# Tuning a minibinder against an Immunity protein 35 domain

The target is an Immunity protein 35 domain-containing protein from Stappiaceae.

Target sequence: MVLISTDEARSIAQQQIDRWNLEHRLQAERLDINWIEISLYQAPIAEGSYGWVFAYQSVDYLKSGHFSDMLAGNAPLLVERTSGKLITLGTAYSVETYIENLEKRGDPYSFDDSAS

Starting binder: EEVGFPMLSDRSLSMRVKSGDQTVLVHAVNEDGIRLTVLYEEDVDEELIEEAKEIAEEILRRLAEEQ

Computed backbone of the complex, before any changes:
Amino acid sequence: MVLISTDEARSIAQQQIDRWNLEHRLQAERLDINWIEISLYQAPIAEGSYGWVFAYQSVDYLKSGHFSDMLAGNAPLLVERTSGKLITLGTAYSVETYIENLEKRGDPYSFDDSAS
Amino acid sequence: EEVGFPMLSDRSLSMRVKSGDQTVLVHAVNEDGIRLTVLYEEDVDEELIEEAKEIAEEILRRLAEEQ
């Protein structure tokens, strides 16, 4: 069992953001479209015994706060406290729903089948 | 107009399309069909909204063909 700090968790999330920025820039060049850089919010948007949830947005929006600089559909990043495992959440459900799944069934994507 | 592309997978993208001072945000997901979520301010031209949807679908189609 590995217990990590908030700073370690943010660093893990930052590594994912860095990988995405590189991959997205290369893809944008190949598609001949503009690349939009992203960055983490300074603080996690949720925290508990399970770990942390980090949000991110375009760098432009983080500086300006203007709607015209926003991105839509930014699936948050969950970092597990005991393992440091990084999990990209979805956008189909609330963050709270994904956390509930994780706490009750061990996986943010594990839903109760009987609820249909 | 200006097209920006921040997130990419073989199944989804998040992008924005700008024309003058108008902006349309698109989140597109291709999981057994394309689903679009489109956000825009009140005064955006319907033609720009439709163009943004078409651009998002074309990008996802091109990405699927690469697989």

Every structure and outcome here is a model's prediction, not an experimental measurement.

1. Does mutating the binder with G4→A + P6→A tend to improve or spoil predicted binding? It improves it greatly, and this variant becomes the template, the design that further mutations build on. On the binder's first strand, A4 rests against target N34 and I36, which glycine only grazed, while position 6 switches from target L71 to H24. Binder F5 gains a backbone hydrogen bond to target I36. Glycine and proline both make poor strand residues, so alanines plausibly help the backbones pair.

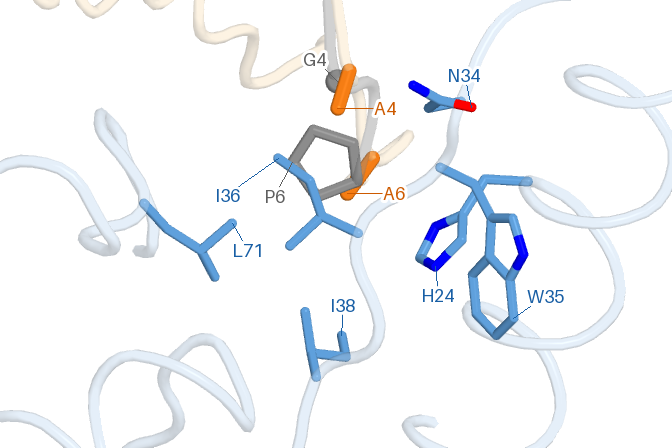
G4→A + P6→A near target H24, N34, I36 and L71, with old side chains gray, new ones orange and target residues blue. Throughout, dashed lines are the polar contacts of just the one model drawn; only those that persist from model to model count as bonds in the text.

2. Is F5→A + K18→I + L63→I likely to make the binder stickier? No, it is predicted to be less sticky. A5 keeps its backbone hydrogen bonds but loses the ring's contacts with target Q27, A28 and I33. On the second strand, I18 gives up a salt bridge to target D69, and in the helix, I63 touches target L31 but no longer Q27. Any of these losses could contribute.

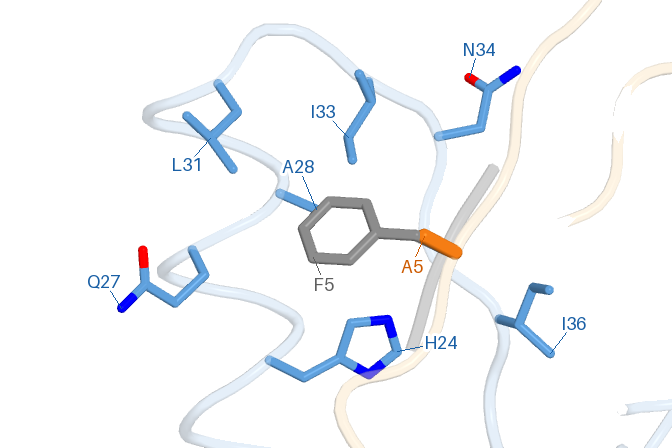
F5→A beside target Q27, A28 and I33.

3. Does the F5→I + S9→G + K18→R variant gain or lose affinity? It gains predicted affinity and becomes the template. I5 lets go of target Q27 but keeps A28 and I33, and its branched shape suits a strand. R18 preserves the salt bridge to target D69 and adds a hydrogen bond to the S68 backbone, while position 9 still just brushes target W20. Binder L8 now settles against target W20 and L71, which may outweigh the helix's lost contacts with target L31 and I33.

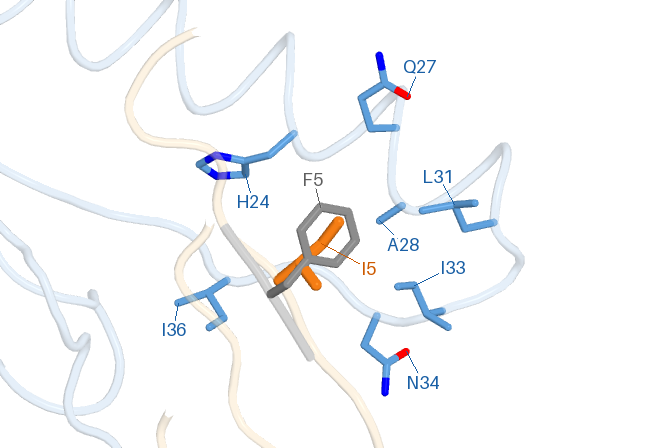
F5→I beside target Q27, A28 and I33.

4. True or false: V3→I + L8→H + E66→K strengthens binding? False; predicted binding is much weaker. On the first strand, I3 loses its packing against target I33, and H8 keeps target W20 and Y56 but loses L71. In the helix, K66 breaks the salt bridge to target R30. Histidine may be too polar for leucine's greasy site, though its effect is not isolated.

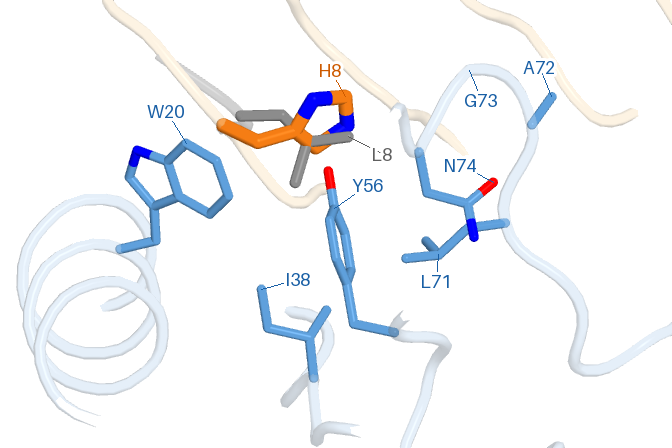
L8→H among target W20, Y56 and L71.

5. True or false: with A4→V + I5→F + M7→L, the binder no longer binds as well as the template? True, it is predicted to bind far less well. F5 regains target Q27 and L7 adds target E23 and Q27, but V4 loses target W35. Binder V3 also loses its backbone bond to target N34, and binder L8 leaves target L71. The altered side chains may unseat the strand.

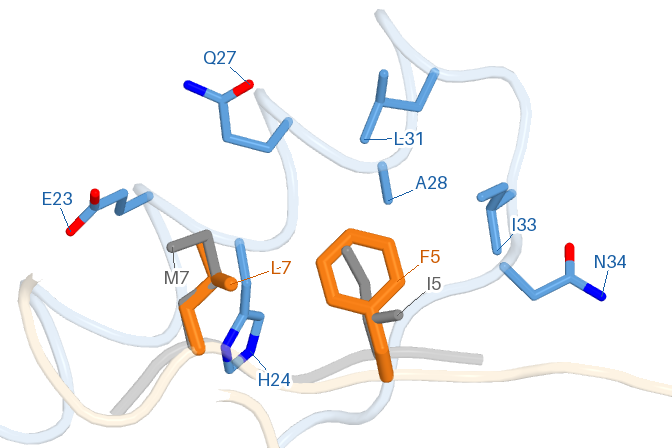
I5→F + M7→L near target E23, H24, Q27 and I33.

6. Does I5→L + M7→T + R16→K tend to improve or spoil binding? It spoils it, in the prediction. L5 holds target I33 but not A28, while T7 keeps methionine's contacts with target H24. On the second strand, K16 trades packing against target I36 for a salt bridge to D69. Binder L8 loses target Y56 and L71, suggesting that the new charge pair cannot repay the lost hydrophobic contact.

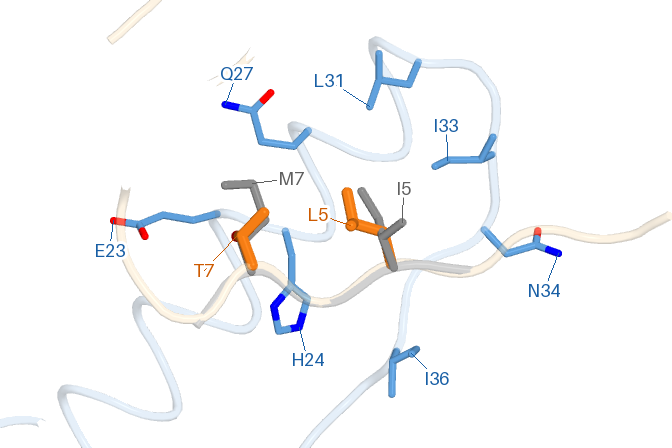
I5→L + M7→T near target H24, Q27 and I33.

7. Is V3→I + A6→L + L25→R likely to make the binder stickier? No, likely far less sticky. No reliable bound structure emerges, so only the old contacts offer clues. Binder L25, on the third strand, lies against target F67 and M70, an oily surface that probably suits arginine poorly. Leucine at position 6 may also crowd target H24.

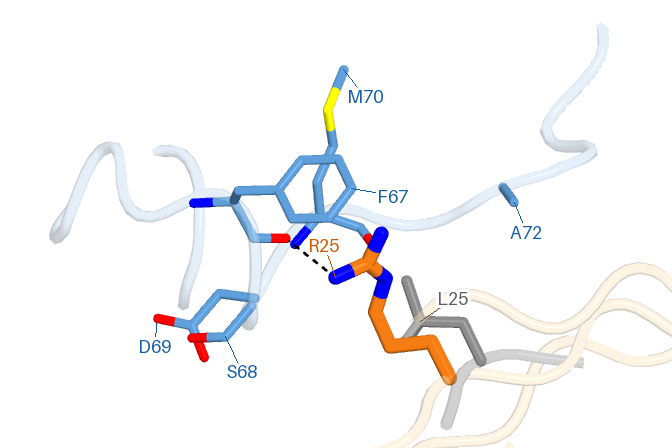
L25→R near target F67 and M70.

8. Does H27→M + L39→V + E41→D gain or lose affinity? It loses a great deal of predicted affinity. Yet M27, on the third strand, still meets target A72, G73 and T91, while V39 on the fourth strand and D41 in a loop still reach target F67. The contacts do not explain this drop.

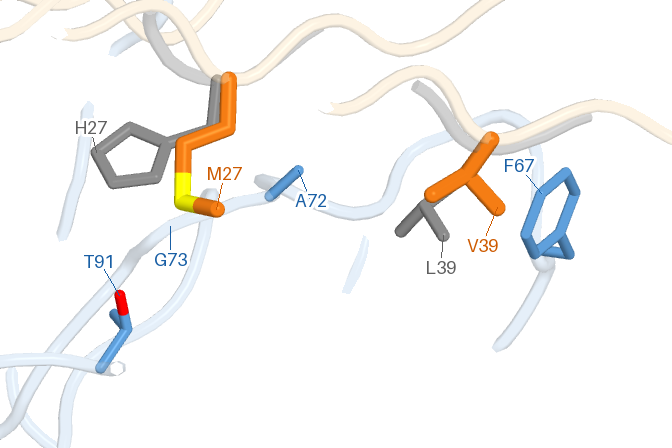
H27→M + L39→V near target F67, A72, G73 and T91.

9. True or false: R18→L + T37→S + L63→I strengthens binding? True, predicted binding improves, and this variant becomes the template. L18 gives up both the salt bridge to target D69 and the hydrogen bond to S68, so these appear dispensable. Position 37 has no lasting target contact either way, and I63 touches target Q27 as leucine did. Binder T23 gains contact with target F67, which may help, although binder A4 loses target W35.

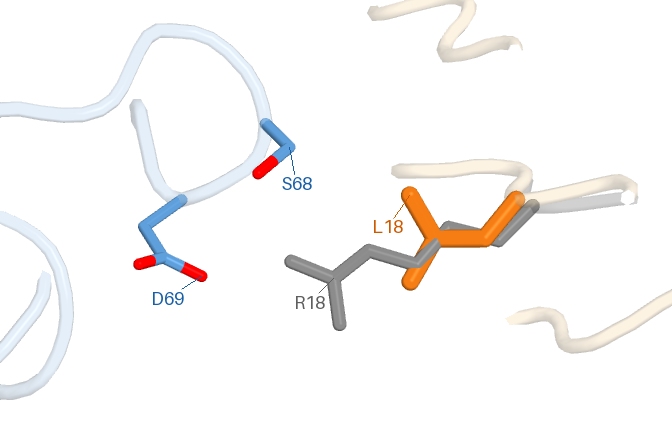
R18→L beside target S68 and D69.

10. True or false: with I5→K + A6→H + E41→D, the binder falls short of the template? True, modelled binding is far weaker, and the binder cannot be placed with confidence. Lysine puts a charge where isoleucine nestled against nonpolar target A28 and I33. That is a plausible cause, though the mutations beside target H24 and F67 could share the blame.

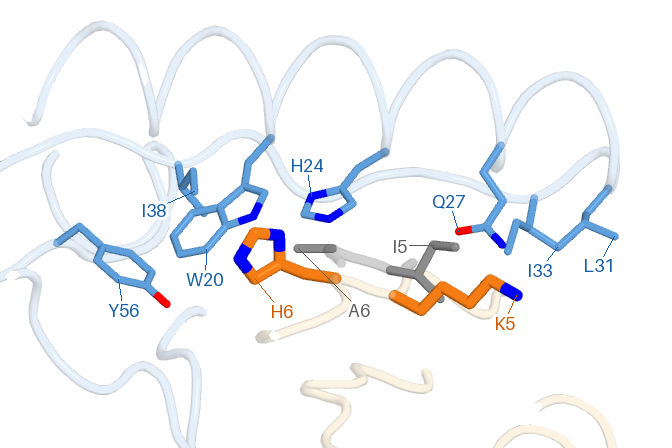
I5→K + A6→H near target H24, Q27 and I33.

11. Does A4→V + M7→L + I63→L tend to improve or spoil binding? It badly spoils predicted binding, leaving no trustworthy complex. I63→L merely restores a residue that earlier templates carried, whereas the other two mutations also appear in variant 5. Suspicion therefore falls on that pair, perhaps because valine fits poorly against target N34 and I36.

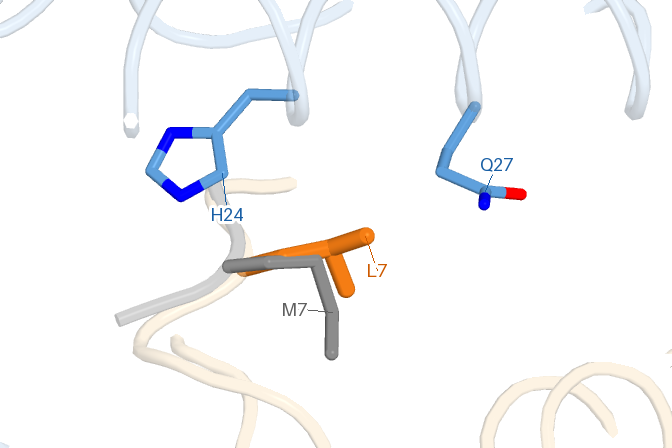
M7→L beside target H24 and Q27.

12. Is E1→M + S14→G likely to make the binder stickier? No, likely less sticky. Position 1 makes no stable target contact before or after. On the second strand, S14 touches target L71 and hydrogen-bonds to the A72 backbone, whereas glycine only skims them. Losing that small polar anchor is the likelier cause.

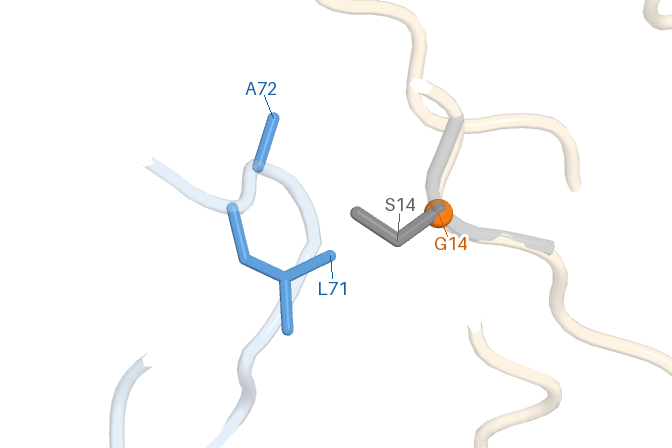
S14→G beside target L71 and A72.

13. Does S14→G + E57→K + I59→V gain or lose affinity? It loses predicted affinity. Both helix mutations are peripheral: position 57 never settles on the target, and position 59 only grazes target L31 and I33. The hydrogen bond to target A72 disappears again, and gains elsewhere, such as binder A6 meeting target L71, apparently fall short here.

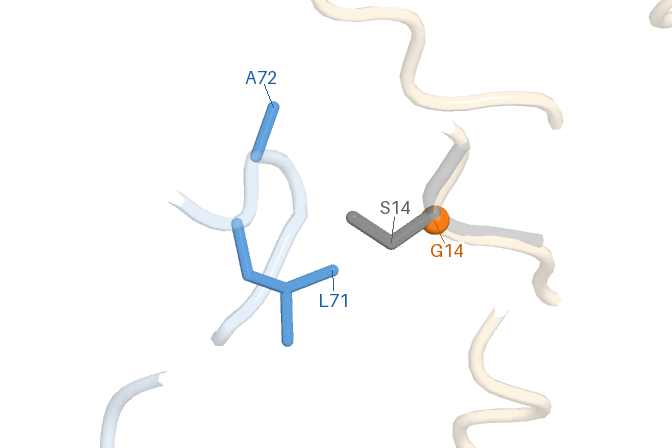
S14→G next to target L71 and A72.

14. True or false: A4→V + L8→E + H27→T strengthens binding? False; computed binding is far weaker, with no dependable bound arrangement. Glutamate replaces a leucine that sat among target W20, Y56 and L71, where burying a charge should be costly. V4 is already suspect, and T27 may not cover target A72 and G73 as histidine did.

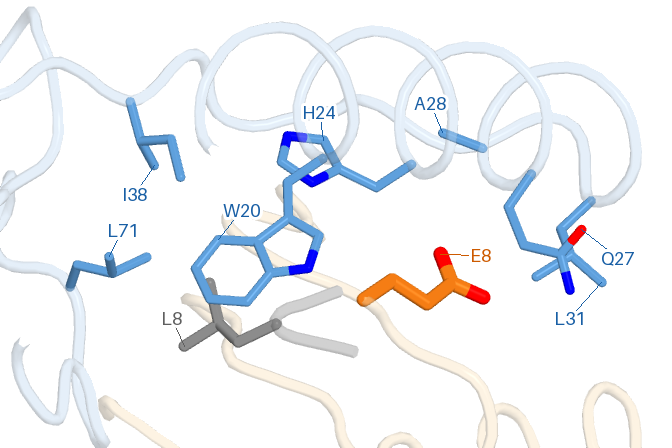
L8→E near target W20, I38 and L71, with the variant overlaid on the template's pose.

15. True or false: with A4→S + A6→H + G9→Y, the binder binds less well than the template? True, predicted binding falls sharply. H6 adds contacts with target I38 and L71 and a hydrogen bond to the I36 backbone, but S4 loses target N34, and Y9 hardly reaches target W20. Binder L8 also parts from target W20 and L71, so the new contacts may come at the cost of better ones.

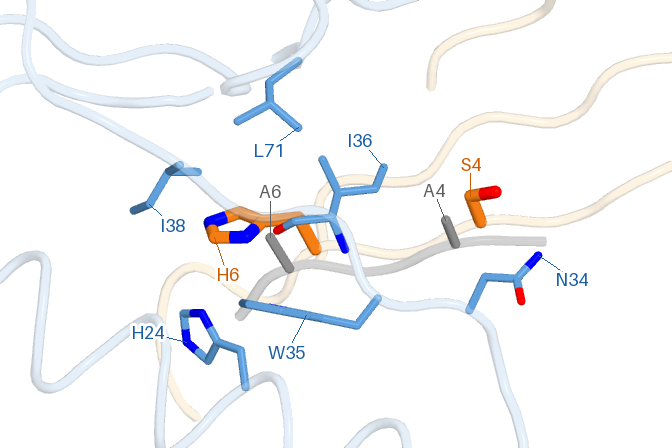
A4→S + A6→H near target H24, N34, I36, I38 and L71.

16. Does I5→E + A6→L + E41→N tend to improve or spoil binding? It severely spoils predicted binding, and the binder's placement becomes uncertain. As in variant 10, position 5 brings a charge toward target A28 and I33, position 6 grows, and position 41 changes beside target F67. Either charge seems unwelcome at position 5, though neither is tested alone.

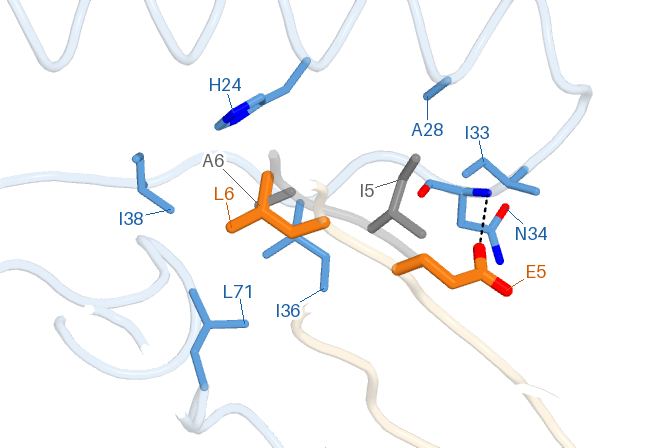
I5→E + A6→L near target H24, A28 and I33.

17. Is S14→G + L36→A + E66→S likely to make the binder stickier? No, likely about the same, so the template stays. G14 loses the hydrogen bond to target A72, S66 loses the salt bridge to target R30, and position 36 remains off the interface. New contacts from binder A4, A6 and R16 may compensate, but similar gains accompany variants 12 and 13, so the difference is unexplained.

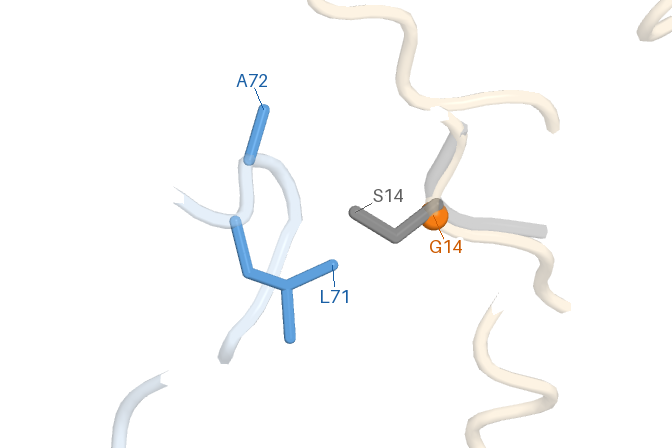
S14→G alongside target L71 and A72.

The best design overall is variant 9, predicted to bind far better than the start. It carries G4→A + F5→I + P6→A + S9→G + K18→L + T37→S + L63→I.

Final binder: EEVAIAMLGDRSLSMRVLSGDQTVLVHAVNEDGIRLSVLYEEDVDEELIEEAKEIAEEILRRIAEEQ

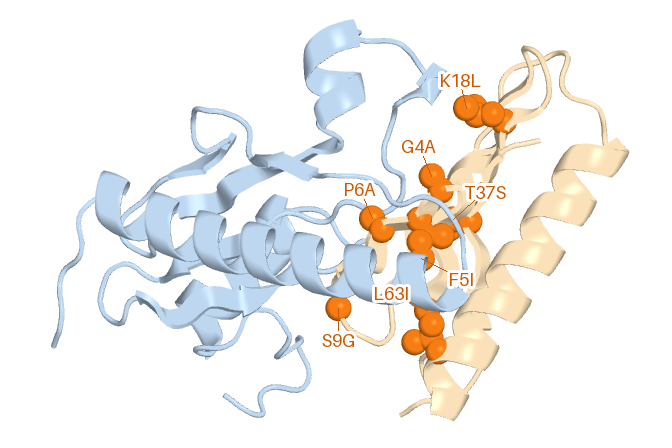
The final complex, with the target pale blue, the binder pale orange and side chains that differ from the start as orange spheres.

Above all, the predictions favor a well-seated first strand, with its backbone bonded to target H24, N34 and I36. They prefer small alanines at binder positions 4 and 6, isoleucine at 5 against target A28 and I33, methionine at 7, and leucine at 8 among target W20, Y56 and L71.

A second patch gathers binder T23, L25, L39 and E41 around target F67, with the hydrophobic leucines best retained. Binder S14 and H27, beside target A72, are also worth keeping, although one variant tolerates losing the serine. Salt bridges to target D69 and R30 look optional.

The predictions disfavor charges at binder positions 5, 8 and 25, and larger side chains at 4 and 6. Because every variant combines mutations, these preferences are inferred from groups of changes, not established one residue at a time.